# Reading a nanobody interface, substitution by substitution

Target sequence: MDMNRLLSLSIYIITLQASFSAYAINDCSKETSDPAVFTCAENNKDVAEKNLNHEYLAAKKRIEDLFSHEADVKKEYLTNFIESQRGWLKYRDGQCKLYAHVADKNSNPYIVFTNHCIAQLDEDRSKQLKEIPYD

Starting nanobody sequence: QVQLVESGGGLVQPGGSLRLSCAASGFTLSSYLMSWVRQAPGEGFEWVSSILRGGDIFDGDSAKGRFTTSRDDAKNTLYLQMSNLQPEDTGVYYCATSESDVIPLDYDSWGQGTQVTVSS

Folding the sequences together gives this model.
């Protein structure tokens, strides 16, 4: 039995596991200091906005593929899709001002509440975007 | 006050490369989402790519695999490195800003554009 072939077989054992490597929203209530809570909320907002941008682009591509042979229908659907996202962004920013109102403006708690609200609404919108287009 | 000036366009053969620049003045460009947007003759605007305030880059279908967006904060300048250019890439290239880190559906400010022409 060839020892070099056995060693070669060992080298080529590569397990390709589908690693789920998504950035997840963290539970900031576990943090034990005000700076750590602040950083946690900021990171959650950044992660959620990255995912929102990815889901928006994915939905846009699905719309373009679905209507690839129907130029007028595609244009109308994309127009409505873009306007929906613009309207949603205005809603999100206004809603998060209401959510954070209990804290003093320009305070660290106000920023924490704002970022928490944004992260939650961005995650909710990302789920909605995954369902678009409707057929 | 707020000004975006694109440069680096020109005439290039198919398969060629160009580097576009967008010099910003009157604001700090790393405080905004910055995008490249193009318009082919007789067409609407097409989003090419964006760089977020944190430096993350999102590419449109036309940019993937061929174009690289970057930012030099010290020079307050946005770049688009274009390679393997084809006649379909012909158009006016603009840089634009948004105050949001969400991939923007509206832009607050635009440059004047730089012409890219790909022709044999």
């Amino acid at each position: 039995m060839d020892m070099n072939r056995l060693l070669s077989l060992s080298i080529y054992i590569i397990t390709l596991q589908a690693s789920f490597s998504a950035y997840a929203i963290n539970d900031c209530s576990k943090e034990t200091s005000d700076p750590a809570v602040f950083t946690c909320a900021e990171n959650n907002k950044d992660v959620a906005e990255k995912n929102l941008n990815h889901e928006y682009l994915a939905a846009k591509k699905r719309i373009e593929d679905l209507f690839s042979h129907e130029a007028d229908v595609k244009k109308e659907y994309l127009t409505n899709f873009i306007e929906s996202q613009r309207g949603w962004l205005k809603y999100r920013d206004g809603q998060c001002k209401l959510y954070a109102h209990v804290a003093d403006k320009n305070s660290n708690p106000y920023i924490v509440f704002t970022n928490h609200c944004i992260a939650q609404l961005d995650e909710d919108r990302s789920k909605q975007l995954k369902e678009i287009p409707y057929d | 006050q707020v000004q975006l000036v694109e440069s680096g366009g020109g005439l290039v053969q198919p398969g060629g490369s160009l580097r576009l620049s967008c010099a910003a003045s009157g604001f700090t460009l790393s405080s905004y989402l910055m995008s490249w947007v193009r318009q082919a003759p007789g067409e609407g605007f097409e989003w090419v790519s964006s760089i977020l305030r944190g430096g993350d880059i999102f590419d449109g279908d036309s940019a993937k695999g061929r174009f690289t967006t970057s930012r030099d904060d010290a020079k307050n300048t946005l770049y688009l490195q274009m390679s393997n250019l084809q006649p379909e890439d012909t158009g006016v290239y603009y840089c634009a800003t948004s105050e949001s880190d969400v991939i923007p559906l509206d832009y607050d400010s635009w440059g004047q554009g730089t012409q890219v022409t790909v022709s044999s």

The target is a lysozyme inhibitor LprI-like N-terminal domain-containing protein from Enterobacterales, possibly shown as a single domain. The site is helical, running from target N43 to E64 and from I82 to R92, and mixes charged, polar and hydrophobic side chains. Numbering is sequential along each chain, with no antibody scheme applied.

None of these binders has been made or assayed; all structures and binding effects are predictions. Every substitution is in the binder and is judged against the incumbent, the best design so far. The first incumbent is the starting nanobody, which cannot be placed reliably on the target.

## Trial 1: G54R

Is G54R, in CDR2, favourable or unfavourable for binding?

Result: Favourable, by prediction, and the variant becomes the incumbent. Glycine has no side chain to offer. The new arginine lies against target D46, forms a salt bridge with it and hydrogen-bonds to target N43. A long, positive side chain plausibly anchors the loop at this acidic spot.

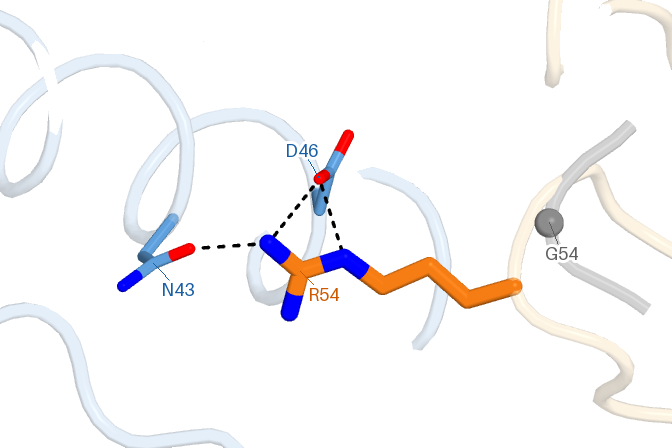
G54R near target N43 and D46, with the old residue gray, the new one orange and target residues blue. In every panel, a dashed line is a polar contact in that particular model; the text goes by what most predictions agree on, which may be fewer bonds.

## Trial 2: R54G and D56S

Is complex formation favoured or disfavoured by R54G with D56S, both in CDR2?

Result: Disfavoured in the model, so the incumbent stays. The pair removes the charges that bridge binder R54 to target D46 and binder D56 to target K50, and the pose becomes uncertain again. Losing the arginine is a likely cause, but this trial cannot separate the substitutions.

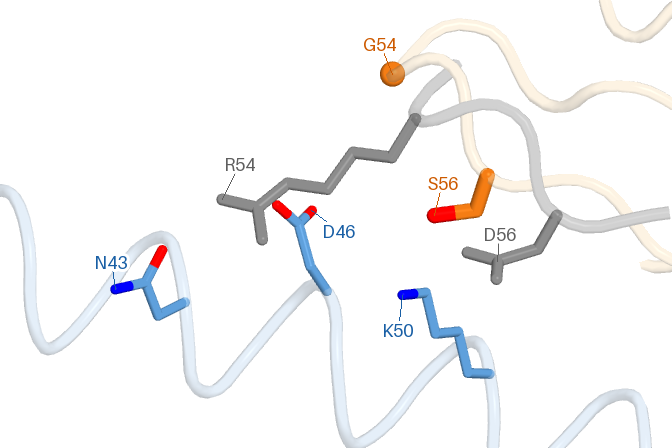
R54G and D56S with target N43, D46 and K50.

## Trial 3: V102L

Does the V102L variant, altered in CDR3, outperform the incumbent?

Result: No; predicted binding is on par, and valine stays. Both side chains rest against target E49, L52 and L89, so the extra carbon finds no new partner. Nearby, binder L105 gains contact with target R86, while binder P104 loses target Y56 and Q85.

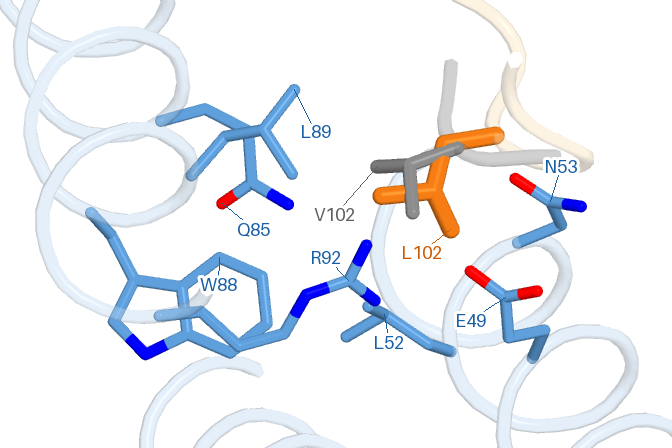
V102L among target E49, L52 and L89.

## Trial 4: D101K and L105W

What effect should we expect from D101K with L105W in CDR3?

Result: They are expected to diminish binding greatly and are dropped. Binder D101 sits near the like charges of target D46 and E49, its backbone hydrogen-bonded to target N53, while binder L105 only grazes target R86. Reversing the charge looks sensible, yet no dependable pose emerges. Either the lysine or the bulky tryptophan could be responsible.

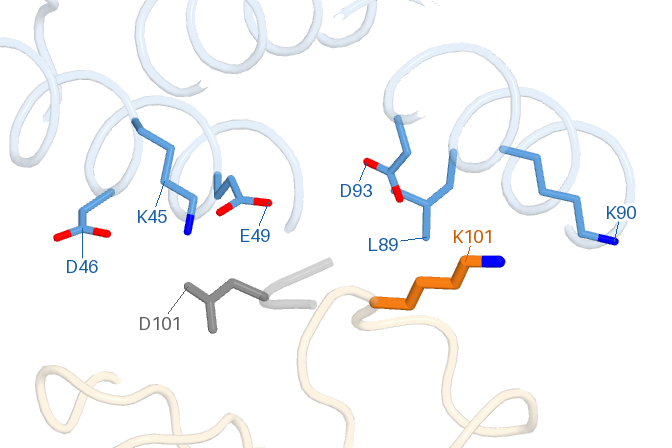
D101K laid onto the earlier design's pose, near target K45, D46 and E49.

## Trial 5: F58Y

Would you call F58Y, in CDR2, favourable or unfavourable?

Result: Unfavourable for predicted binding, so phenylalanine stays. Its ring nestles against target K50, N53, H54 and L57. Tyrosine adds just a hydroxyl, yet the binder can no longer be placed with confidence. The spot may be poorly suited to a polar tip on the ring.

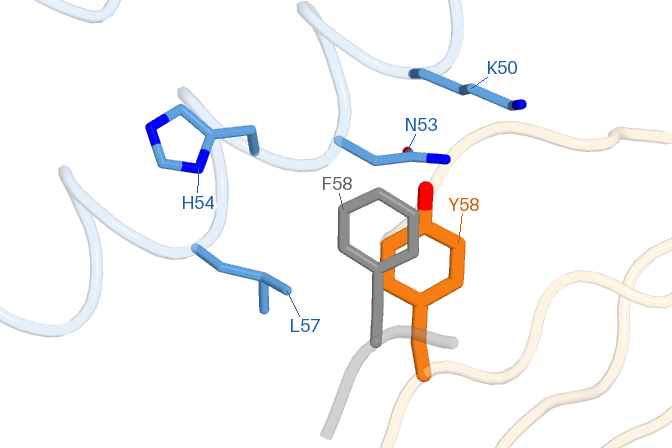
F58Y beside target K50, N53, H54 and L57.

## Trial 6: I103N

Does I103N, in CDR3, favour or disfavour the complex?

Result: It strongly disfavours the modelled complex and is discarded. Isoleucine leans on target N53 and Y56 while its backbone hydrogen-bonds to that same asparagine. The variant has no settled pose. Its side chain is similar in size but polar, which suggests that hydrophobic contact matters here.

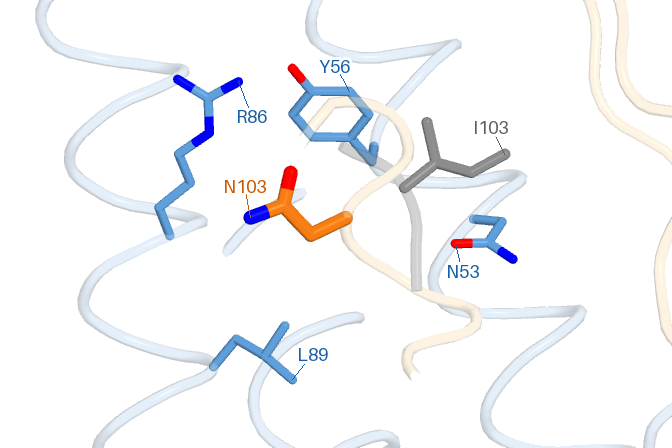
I103N laid onto the earlier design's pose, near target N53 and Y56.

## Trial 7: P104T and L105M

Is it correct that P104T with L105M, in CDR3, outperforms the incumbent?

Result: Correct; predicted binding improves greatly, and this is the new incumbent. Proline touched target Y56 and Q85, and leucine merely brushed target R86. Now threonine rests against R86, methionine reaches target Y56, K60 and I82, and both hydrogen-bond to R86 through their backbones. Binder D61 gains a salt bridge to target K61, while binder D106 trades its salt bridge with target R86 for close contact.

Removing proline's constraint may let the loop settle, and flexible methionine may fit the surface better. Neither substitution can claim the gain alone.

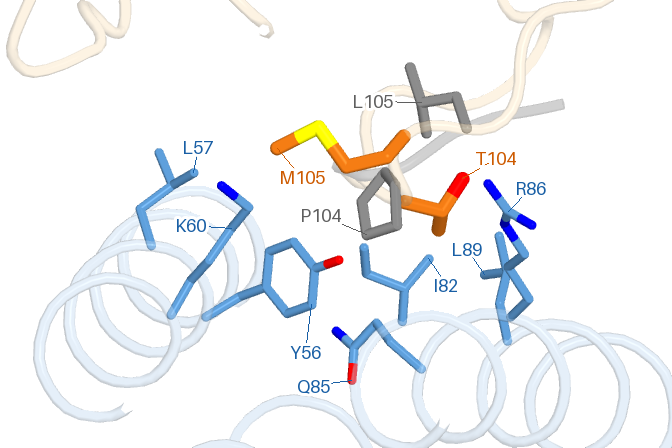
P104T and L105M with target Y56, K60, I82, Q85 and R86.

## Trial 8: D56S

What is the expected effect of D56S alone?

Result: Essentially none is expected, and aspartate stays. Its salt bridge to target K50 gives way to a hydrogen bond from serine, so the charge seems dispensable. This points toward R54G as the trouble in trial 2, although the incumbent has since changed.

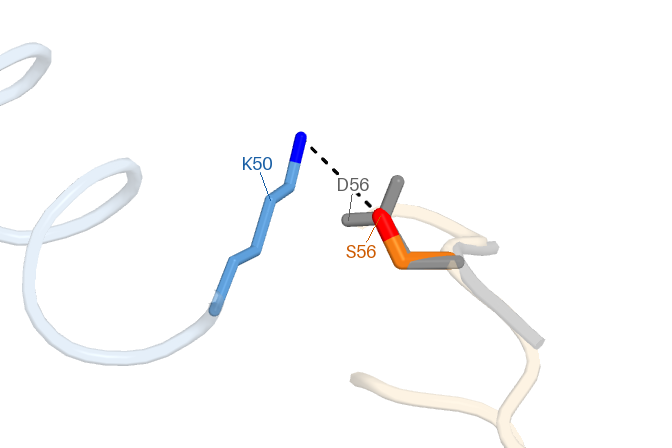
D56S beside target K50.

## Trial 9: F58V

Is F58V favourable or unfavourable for binding?

Result: Highly unfavourable in the prediction, so it is dropped. Phenylalanine spans target K50, N53 and L57, whereas valine reaches only L57. Binder R54 also loses its salt bridge to target E42 and its close fit against target D46. Hydrophobicity alone seems insufficient without the ring's breadth.

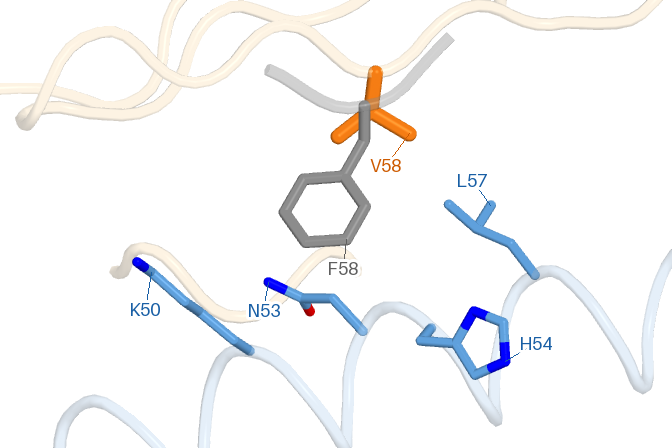
F58V with target K50, N53, H54 and L57.

## Trial 10: T104S

Is complex formation favoured or disfavoured by T104S?

Result: Disfavoured, as computed, and threonine stays. Serine loses the backbone hydrogen bond and snug contact with target R86, only skimming it and target I82, Q85 and L89. Binder M105 lets go of target K60, and binder D61 of target K61. Threonine's extra methyl group probably helps seat the loop.

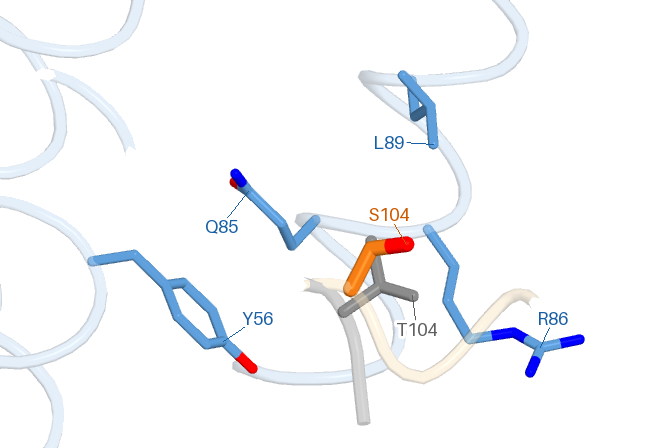
T104S near target Q85, R86 and L89.

## Trial 11: S100I and V102L

Does the variant carrying S100I and V102L in CDR3 beat the incumbent?

Result: No; it is predicted to underperform badly and is set aside. Serine lightly touches target L89 and R92, and valine sits against target E49, L52 and L89. With both enlarged, no reliable pose is found. V102L was neutral in an earlier design, so suspicion falls on isoleucine or on combined crowding.

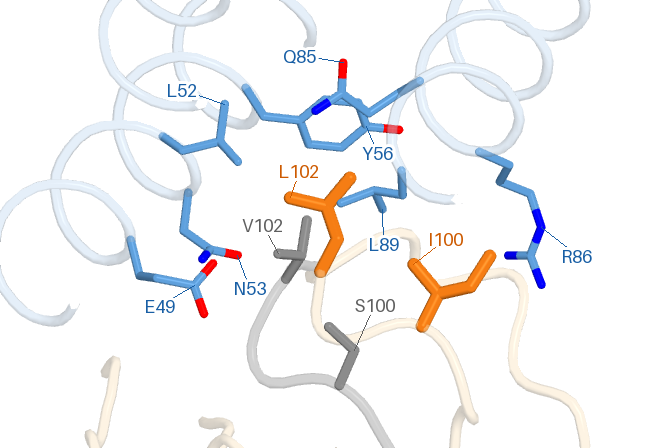
S100I and V102L near target E49, L52 and L89.

## Trial 12: I103H

In short, what should I103H do to binding?

Result: It is expected to diminish binding sharply, so isoleucine stays. In this incumbent it contacts target N53, Y56 and L57, keeping its backbone hydrogen bond to N53. Histidine leaves the placement uncertain. A flat, polar ring appears to be a poor replacement for a branched hydrocarbon.

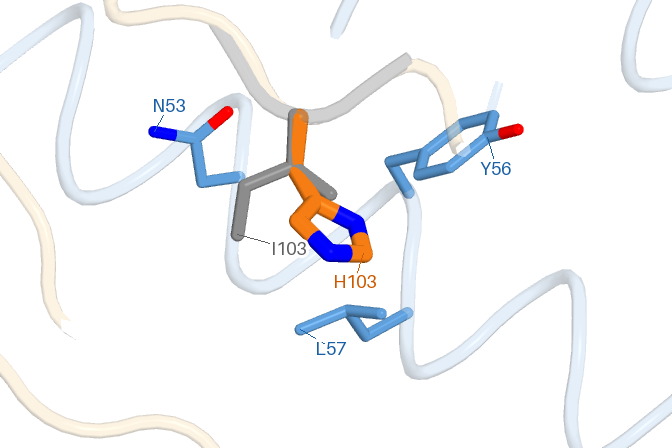
I103H with target N53, Y56 and L57.

## Trial 13: L52F and R54K

Taken together, are L52F and R54K in CDR2 favourable or unfavourable?

Result: Unfavourable, according to the model, and neither is kept. Phenylalanine, like leucine, just grazes target N53. Lysine preserves arginine's salt bridges to target E42 and D46. These unchanged contacts do not explain the decline, and we cannot assign it to either substitution.

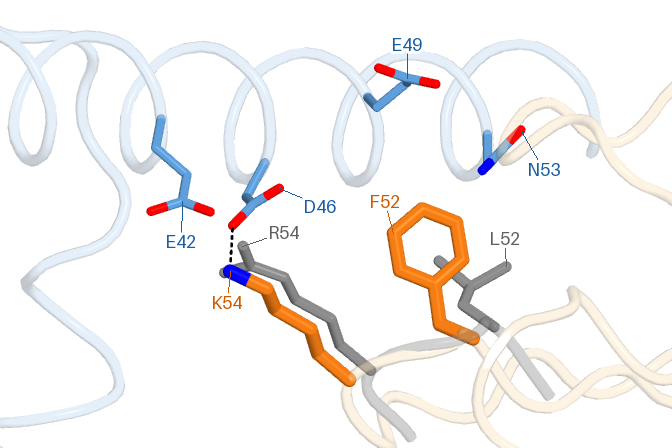
L52F and R54K with target E42, D46 and N53.

## Trial 14: D56T

Does D56T favour or disfavour complex formation?

Result: Neither; predicted formation is about the same, and aspartate remains. Threonine still lies against target K50 but cannot form the salt bridge. As with serine, a small neutral side chain seems to serve just as well.

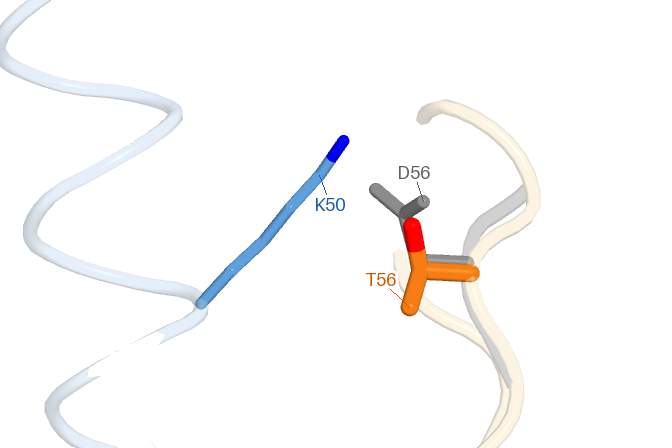
D56T beside target K50.

## Trial 15: F58Y and D101G

Would it be correct to say that F58Y with D101G outperforms the incumbent?

Result: Incorrect; it underperforms in the prediction and is dropped. Tyrosine keeps target L57 but exchanges target K50 and N53 for H54. Glycine retains aspartate's backbone hydrogen bond to target N53. Elsewhere, binder R53 gains a salt bridge to target D46, while those to target E42 and K61 disappear. Trial 5 makes tyrosine a plausible cause, though glycine may contribute.

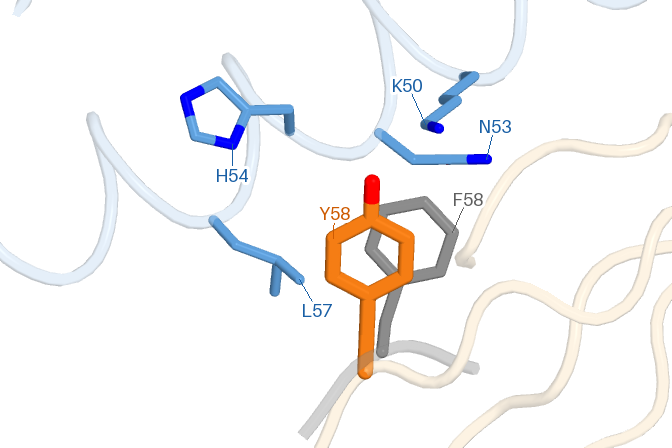
F58Y among target K50, N53, H54 and L57.

## Trial 16: D56W and D101Y

What is the expected effect of D56W with D101Y?

Result: They are expected to diminish binding, so both aspartates stay. Tryptophan gives up the salt bridge to target K50 and spreads across target D46, V47 and K50. Tyrosine keeps the backbone bond to target N53 and adds contact with target E49. Binder R53 gains salt bridges to target E42 and D46, while binder R54 loses E42 and binder D61 loses target K61. The bulkier pair may shift the binder, so wider contact need not mean a better fit.

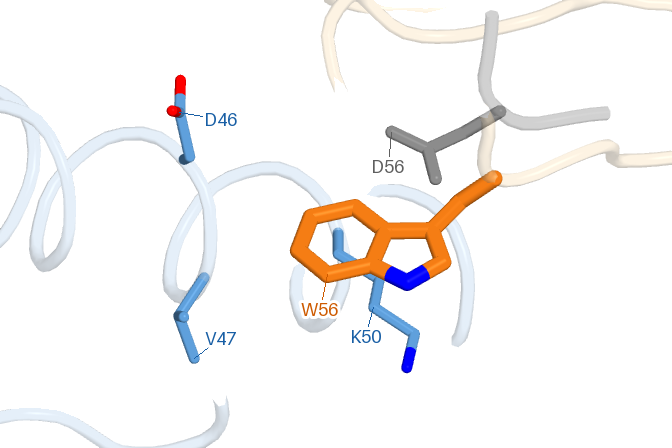
D56W against target D46, V47 and K50.

## Trial 17: L52Q

Would you judge L52Q, in CDR2, favourable or unfavourable?

Result: Favourable for predicted binding, and the variant becomes the incumbent. Leucine only brushes target N53, while glutamine lightly touches target E49, K50 and N53. Binder R54 loses its salt bridge to target E42. An amide may suit these polar surroundings, but such faint contacts do not really explain the gain.

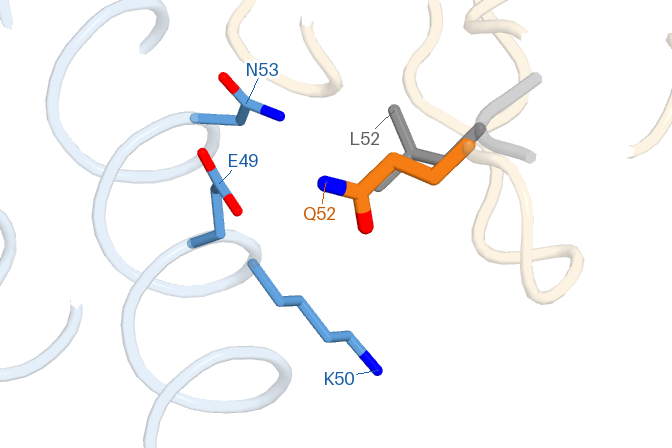
L52Q near target E49, K50 and N53.

## Trial 18: I103W

Is the complex favoured or disfavoured by I103W?

Result: Strongly disfavoured in the model, so isoleucine stays. Its contacts with target N53 and Y56 and its backbone hydrogen bond give way to an unresolved pose. Tryptophan is largely hydrophobic, so with asparagine and histidine also faring badly, the position appears to select for shape as well as nonpolar character.

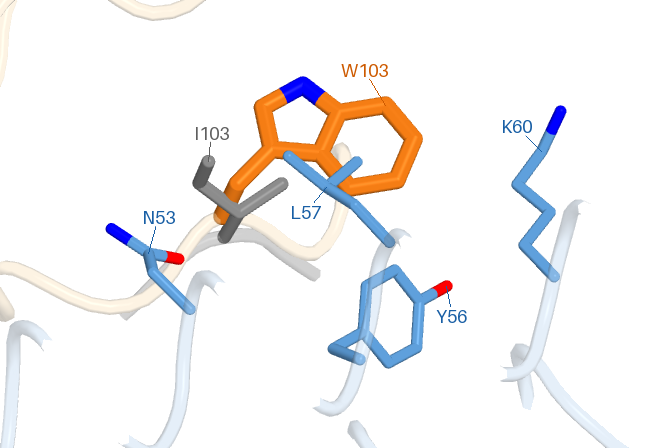
I103W with target N53, Y56, L57 and K60.

## The final design

The overall best design comes from trial 17 and carries L52Q, G54R, P104T and L105M. It is predicted to bind far better than the start, with a confidently modelled interface.

Final nanobody sequence: QVQLVESGGGLVQPGGSLRLSCAASGFTLSSYLMSWVRQAPGEGFEWVSSIQRRGDIFDGDSAKGRFTTSRDDAKNTLYLQMSNLQPEDTGVYYCATSESDVITMDYDSWGQGTQVTVSS

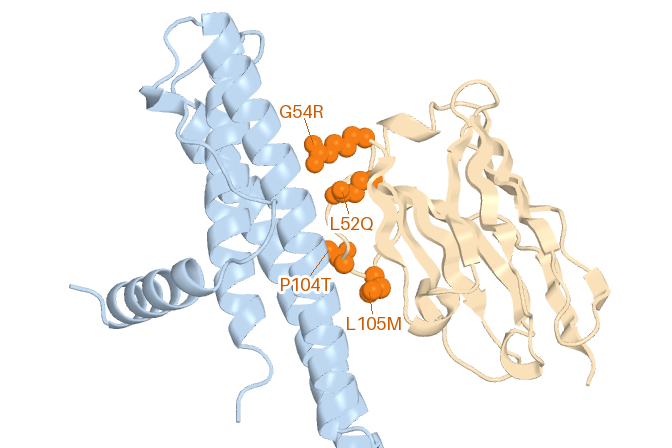
The whole final complex, with the target pale blue, the binder pale orange and side chains that differ from the start as orange spheres.

## What this target wants

The predictions favour a closely fitted hydrophobic centre. Binder F58 covers target K50, N53 and L57, with framework W47 also touching L57. Binder I103 meets target N53 and Y56, and binder V102 meets target E49, L52 and L89. Keep phenylalanine at 58 and isoleucine at 103.

Backbone hydrogen bonds secure CDR3 in the model: binder D101 and I103 bond to target N53, and binder T104 and M105 to target R86. Threonine is preferred over serine at 104, where it finally rests against target L89. Its companion M105 reaches target K60 and I82, and binder D106 lies against target R86.

Around this centre, the predictions favour arginine at binder position 54, paired with target D46, and polar glutamine at 52. Binder D61 bridges to target K61, although no trial tests it directly. Position 56, facing target K50, accepts aspartate, serine or threonine.

Avoid tyrosine or valine at binder position 58, and polar or oversized side chains at 103. Be wary of adding bulk at 56, 100, 101 or 105: the paired substitutions D56W with D101Y, D101K with L105W, and S100I with V102L all lower predicted binding, though their individual shares remain unknown.